# Design review: a minibinder against a DUF551 domain-containing protein

The target was a DUF551 domain-containing protein.

Target sequence: MIQVFNVKEKLPNVECGSYLAYAPLSFPKNSRWVVAEYYEDVKGFYDEAGENLMEDVTHWCELPKEPGATLKVELT

Starting binder: LNVSEDEFLDKFSFAANIIVVLMKMDWFKALSYDEKKQTIKDFFSNLFPGKFSDSDLDFMAQKALDAVEYGGMSARELALSGDELFEELKARNN

Backbone model:
Amino acid sequence: MIQVFNVKEKLPNVECGSYLAYAPLSFPKNSRWVVAEYYEDVKGFYDEAGENLMEDVTHWCELPKEPGATLKVELT
Amino acid sequence: LNVSEDEFLDKFSFAANIIVVLMKMDWFKALSYDEKKQTIKDFFSNLFPGKFSDSDLDFMAQKALDAVEYGGMSARELALSGDELFEELKARNN
């Protein structure tokens, strides 16, 4: 199960990590989901290159990591 | 079609990123072409419940898998191709 979270309700519980992030104001409609790097010290997501803090991430989810990971998505 | 273009493109950009991540994973790489396609097809079925026929889901999975595995598309390139894929799906249902 890939669970999508609202940033106002939950953030990743790690020091840093890679996630899929939804940024509806920064990207055109066919590019709003992007891989992003979360950092707990700023409680925010950087672009994949780690260069720019993404100011408008509203949602995020875990990336698949293990064999047999459920690809079933629960959108809220 | 039973899905708006905006809904399709948002969900397809989500799917494009997941598919490219799967292509880098050892367990997914070990699957046959048909097993990879079926995994992607089931994913699309879940993402668009009741929105597409079985043959359209198969077509979507084949296009996405071929684009990444044979075409070498990045997640962004695959996501951007969603506009064209949506038009093809419309044409198939006319």

All structures and effects on binding described here came from computation, and none was measured experimentally.

## 1. Y70K

Binder Tyr70, in helix 4, had no lasting contact with the target. Its mutation to lysine was predicted to be tolerated. Lys70 made no steady contact either, which probably explains the indifference. The starting design remained the template, the best design so far.

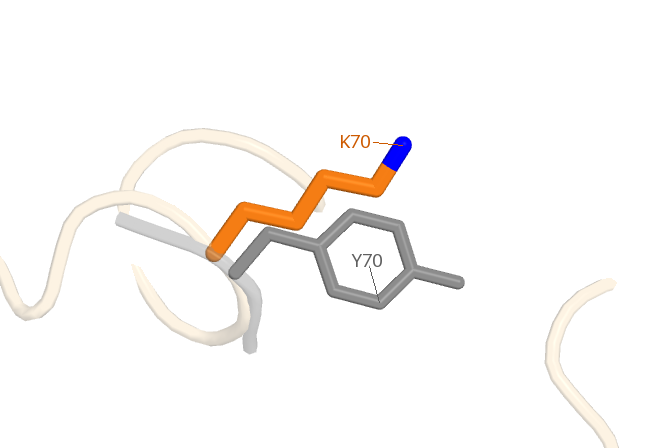
Y70K, with the old side chain gray and the new one orange; target residues, blue in other close-ups, are too distant to appear. Here and below, any dashes link polar atoms that lie close in one sampled model; a bond that most other predictions lack is treated as absent in the text.

## 2. I18E

Ile18, in binder helix 1, rested against the target's Leu20 and Pro64. With glutamate there, computed binding went down sharply. The variant could not be placed reliably on the target, plausibly because burying a charge against these nonpolar side chains is costly.

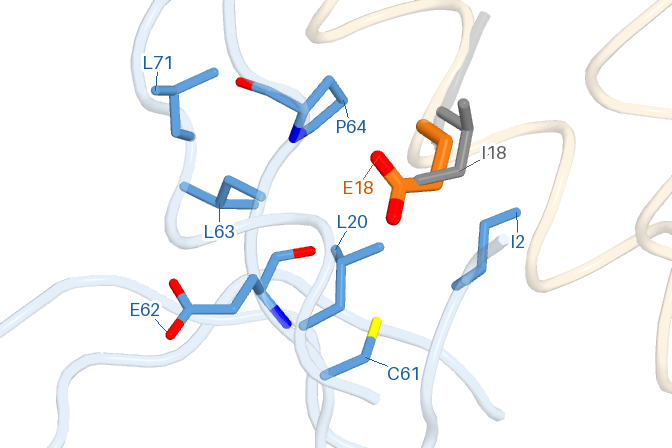
I18E among target residues including Leu20, Cys61 and Pro64.

## 3. S13M and D83W

Binder Ser13 in helix 1 skimmed target residues Asn30 to Trp33, while Asp83 in helix 5 grazed Asn30. The variant underperformed in silico. Met13 lay against target Lys29 and Asn30, and Trp83 found no steady partner. Despite gains elsewhere, binder Asp6 lost its salt bridge to Lys29, and binder Leu9 left that loop. Methionine may have displaced these neighbours, although neither mutation was tested alone.

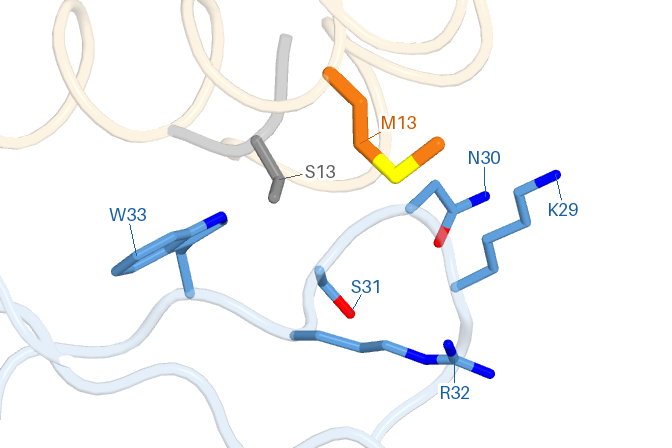
S13M beside target residues Lys29 to Trp33.

## 4. D10E, F14H and L47R

Binder Asp10 hydrogen-bonded to target Tyr22, Phe14 nestled among the target's Leu20, Trp33, Cys61 and Val73, and binder Leu47 also met Val73. The combination was predicted to be severely damaging. No dependable complex emerged. Polar replacements for two hydrophobic side chains likely suited this greasy surface poorly, but the individual effects were not separable.

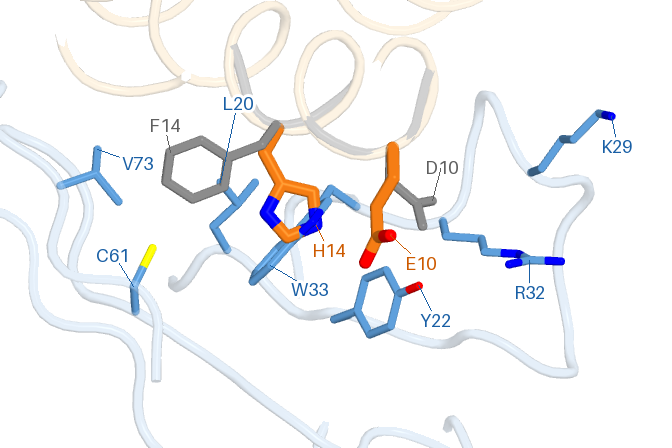
F14H and D10E, overlaid on the template's pose, near target Leu20, Tyr22 and Trp33.

## 5. L9Q and N17I

Binder Leu9 leaned on target Lys29 and Asn30. Binder Asn17 touched target Leu20 and hydrogen-bonded to the backbone of Trp33, in a target strand. This variant was expected to be a much weaker binder, and its placement was uncertain. Isoleucine's side chain cannot form that hydrogen bond, which may have contributed.

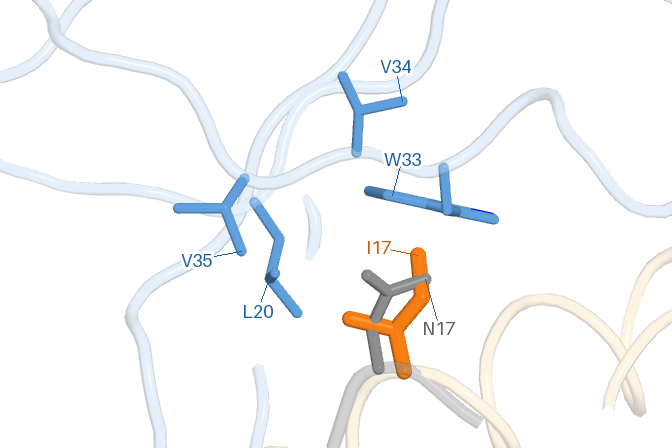
N17I facing target Leu20, Trp33, Val34 and Val35.

## 6. N17V, I18F and L22F

Along binder helix 1, Asn17 bonded to the target's Trp33 backbone, Ile18 met target Leu20 and Pro64, and Leu22 met target Pro64 and Leu71. Computed binding fell steeply, leaving no trustworthy model of the complex. Valine lacks a polar group, and two added rings may have overcrowded the surface around Pro64.

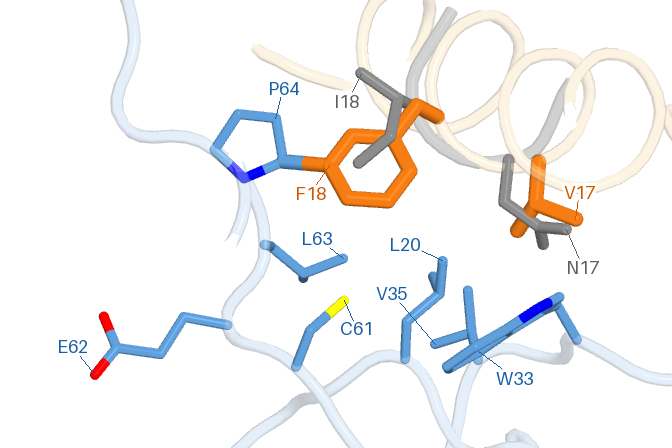
I18F and N17V near target Leu20, Trp33 and Pro64.

## 7. D10L, W27E and A79H

Binder Asp10 bonded to target Tyr22, Trp27 in helix 2 covered target Glu66 and Pro67, and Ala79 in helix 5 brushed target Asn30. The variant was predicted to bind worse. Leu10 touched Tyr22 without the hydrogen bond, Glu27 kept only Pro67, and His79 reached target Ser31. Some packing against target Pro64, Leu71 and Val73 also disappeared. Replacing a broad ring with an acid beside Glu66 was one plausible cost.

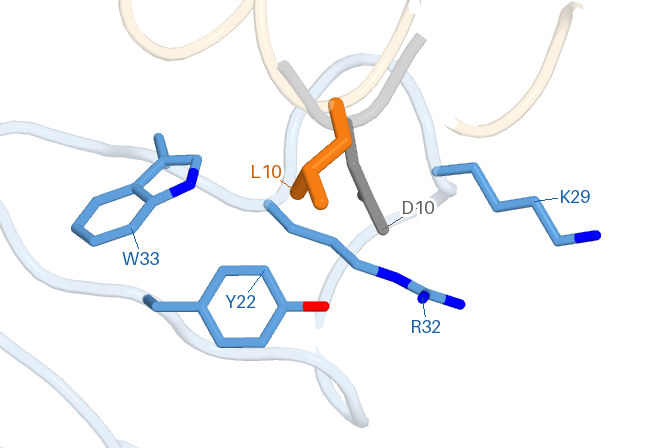
D10L with target Tyr22, Lys29, Arg32 and Trp33.

## 8. N46K

Asn46, in binder helix 3, lay against target Lys72 and hydrogen-bonded to the backbone of target Val73. Lysine underperformed in silico, with no well-defined binding mode. The short amide probably suited this strand's backbone better than a long, positive side chain next to another lysine.

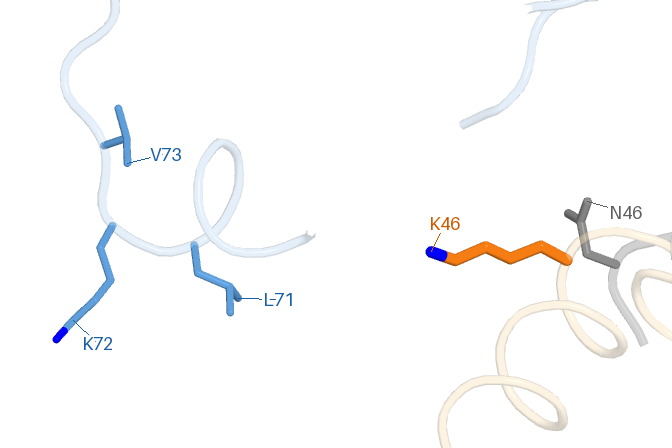
N46K alongside target Leu71, Lys72 and Val73.

## 9. G82S

Gly82, in binder helix 5, made no consistent target contact. Computed binding went up with serine, and this variant became the template. Ser82 only grazed target Asn30, while binder Lys11 and Leu47 gained contact with target Leu75. Replacing a flexible glycine may have steadied the helix, but the local contacts did not explain the gain.

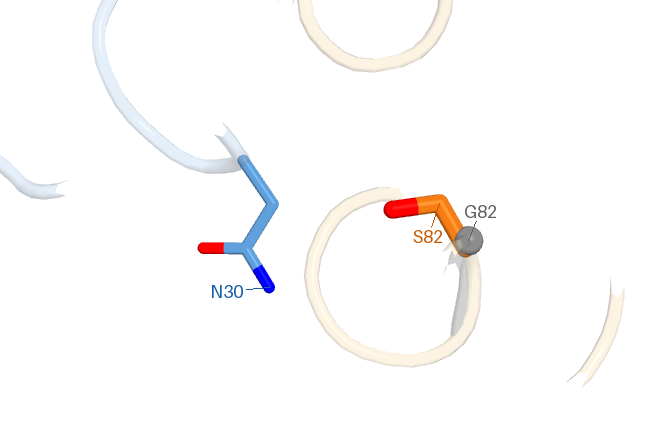
G82S near target Asn30.

## 10. S13F, W27H and A79L

Binder Ser13 now rested on target Asn30, which binder Ala79 brushed, and Trp27 covered target Glu66 and Pro67. Together the mutations were predicted to be damaging. Phe13 met target Ser31 and Trp33, Leu79 met Ser31, and His27 retained only Pro67. Binder Asp10 switched from target Tyr22 to Asn30. As in variant 7, reduced coverage at position 27 may have mattered.

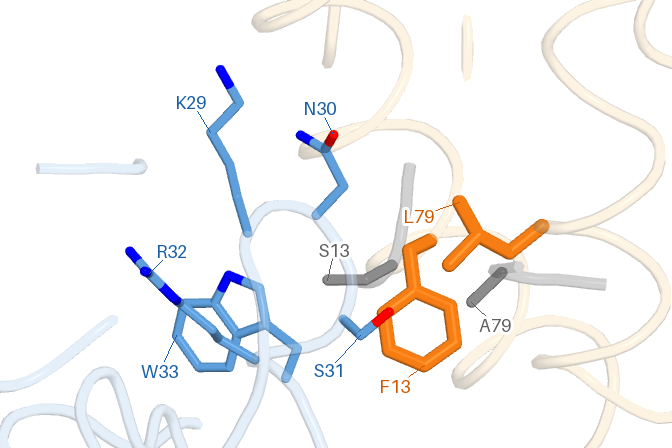
S13F and A79L around target residues Lys29 to Trp33.

## 11. L47M

Leu47, in binder helix 3, contacted target Val73 and Leu75. Methionine left computed binding essentially unchanged and was not carried forward. It kept both partners, suggesting that another hydrophobic side chain of similar size could serve here.

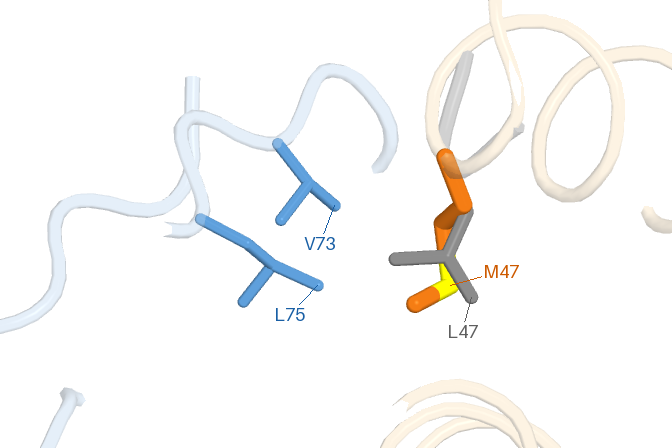
L47M beside target Val73 and Leu75.

## 12. L9E, V21I and A79L

Binder Leu9 touched target Lys29 and Asn30, Val21 sat against target Leu63 and Pro64, and Ala79 skimmed Asn30. The variant underperformed badly in silico and lacked a reliable bound arrangement. A charge at position 9 or extra bulk at 21 could have been responsible, but the cause remained unresolved.

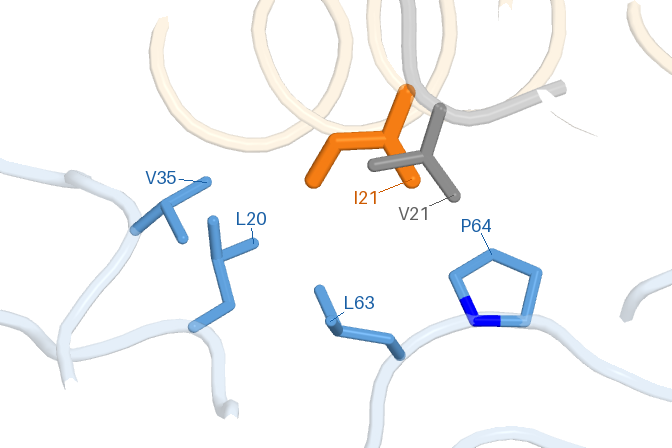
V21I with target Leu20, Val35, Leu63 and Pro64.

## 13. N17H

Binder Asn17 contacted target Leu20 and bonded to the target's Trp33 backbone. Histidine was predicted to bind about equally well, so the template stayed. His17 preserved both interactions and added packing against Trp33, while some contacts shifted elsewhere. Its ring nitrogen apparently stood in for the amide.

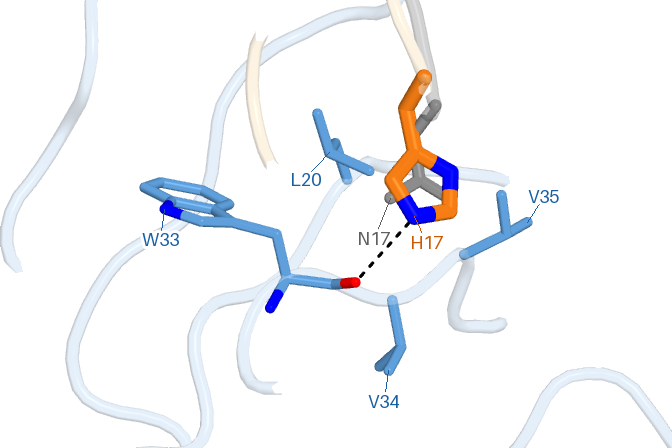
N17H next to target Leu20 and Trp33 to Val35.

## 14. S13N and D83P

Binder Ser13 touched target Asn30, whereas binder Asp83 had no steady partner. This pair outperformed the template in silico and was carried forward. Asn13 contacted target Asn30, Ser31 and Trp33, and hydrogen-bonded to the backbones of Ser31, Arg32 and Trp33. Pro83 merely brushed Asn30, and the contacts with target Leu75 disappeared. The amide's reach to the backbone seemed the likelier benefit, though no variant isolated it.

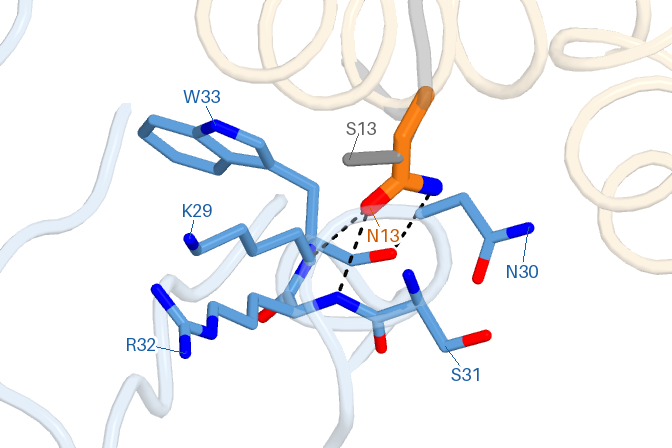
S13N beside target residues Lys29 to Trp33.

## 15. M25E, T39I and A79L

Met25, in a binder loop, lay against target Pro64 and Lys65. Binder Thr39 and Ala79 lightly touched target Leu71 and Asn30, respectively. The set was predicted to be advantageous and entered the template. Glu25 kept Lys65, Ile39 still only grazed Leu71, and Leu79 reached target Ser31. Binder Asp10 and Trp27 gained hydrogen bonds to the backbones of Asn30 and Lys65, respectively. Attraction between Glu25 and Lys65 may have helped, but credit could not be divided, and A79L had also appeared in two unsuccessful variants.

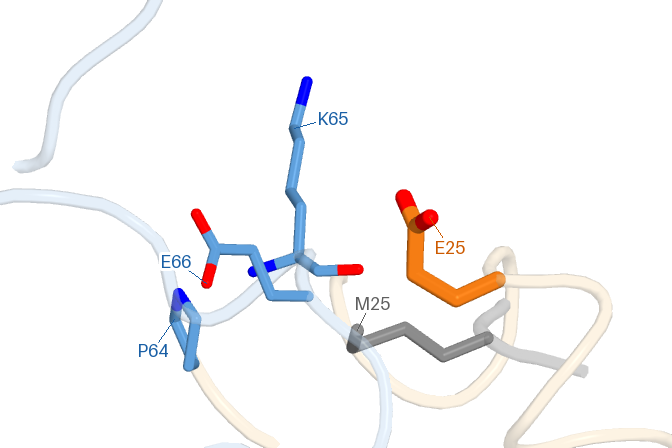
M25E with target Pro64, Lys65 and Glu66.

## 16. D10N and F14L

Binder Asp10 now hydrogen-bonded to target Asn30, and Phe14 spanned the target's Leu20, Trp33, Cys61 and Val73. The variant was predicted to bind far worse. Asn10 still bonded to Asn30, but Leu14 lost Cys61 and Val73, and binder Asn46 lost its bond to the Val73 backbone. Leucine was probably too small for the site, although D10N could also have contributed.

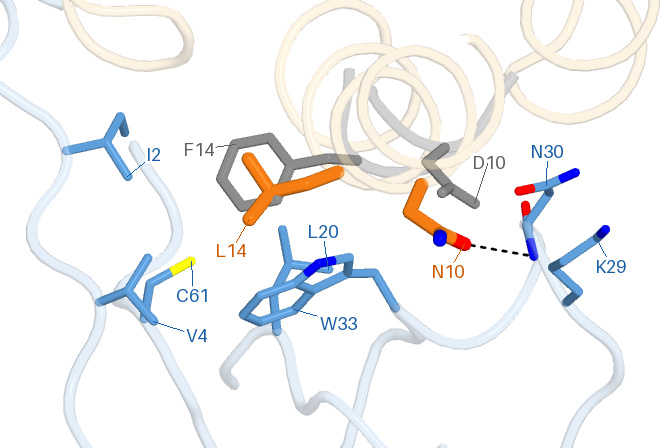
F14L and D10N near target Leu20, Asn30, Trp33 and Cys61.

## 17. N17F

Binder Asn17 still touched Leu20 and bonded to the Trp33 backbone on the target. With phenylalanine, computed binding went down greatly. Phe17 contacted target Leu20 and Val34, and binder Ile18 reached target Ile2, but the hydrogen bond was gone. Given that histidine had kept the bond and been tolerated, it seemed to matter more than added hydrophobic contact.

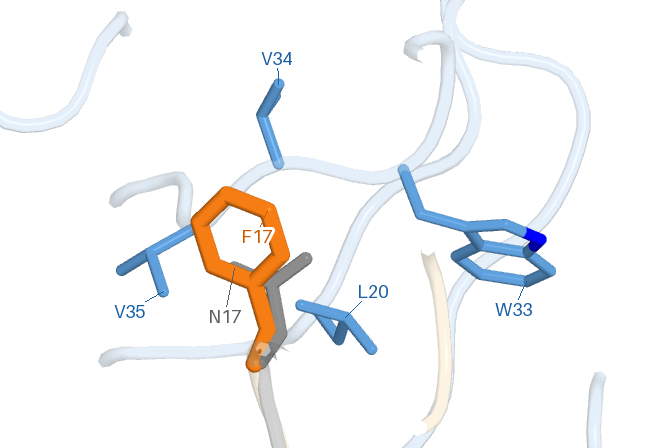
N17F opposite target Leu20, Trp33, Val34 and Val35.

## 18. L9Q, N13R and N17H

Binder Leu9 touched target Asn30, Asn13 bonded to the target backbone at Arg32 and Trp33, and Asn17 bonded to it at Trp33. The variant was expected to be a far weaker binder, and no credible complex was obtained. Because N17H alone had been tolerated on an earlier template, suspicion fell on the bulky Arg13 or the loss of Leu9.

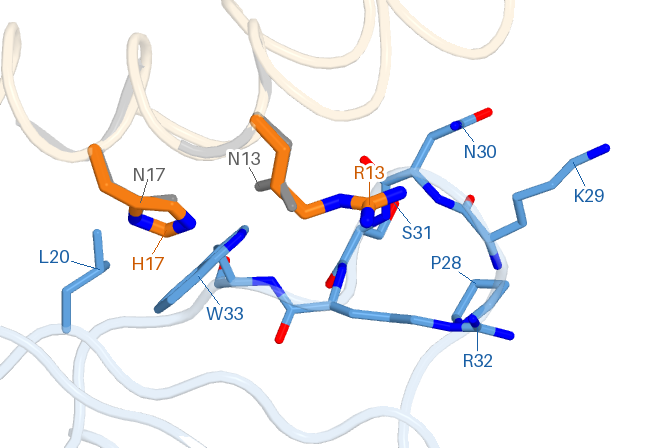
N13R and N17H, overlaid on the template's pose, near target Leu20 and Pro28 to Trp33.

## The best design and what the target wants

Variant 15 was the best overall. It carried S13N, M25E, T39I, A79L, G82S and D83P, and was predicted to bind far better than the starting design.

Final binder: LNVSEDEFLDKFNFAANIIVVLMKEDWFKALSYDEKKQIIKDFFSNLFPGKFSDSDLDFMAQKALDAVEYGGMSARELLLSSPELFEELKARNN

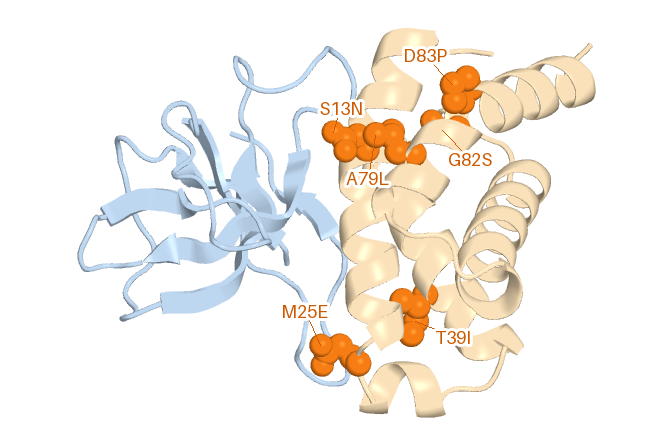
The final complex, with the target pale blue, the binder pale orange and side chains that differ from the start as orange spheres.

The predictions favored a hydrophobic centre on binder helix 1: a large aromatic at position 14 against target Leu20, Trp33, Cys61 and Val73, with aliphatic residues at 18, 21 and 22 along target Leu63 to Lys65. Binder Phe43 and a leucine or methionine at 47 extended this surface to target Leu71 and Val73.

Around that centre, they favored side chains that hydrogen-bond to the target's backbone: asparagine at binder positions 13 and 46, asparagine or histidine at 17, and tryptophan at 27. Binder Asp6 and Glu25 complemented target Lys29 and Lys65, while binder Leu9, Asp10 and Leu79 held the target loop at Asn30 and Ser31.

Single mutations argued against an acid at binder position 18, lysine at 46 and phenylalanine at 17. Less certainly, combined mutations argued against making position 14 smaller or polar, making position 9 polar, or giving up Trp27.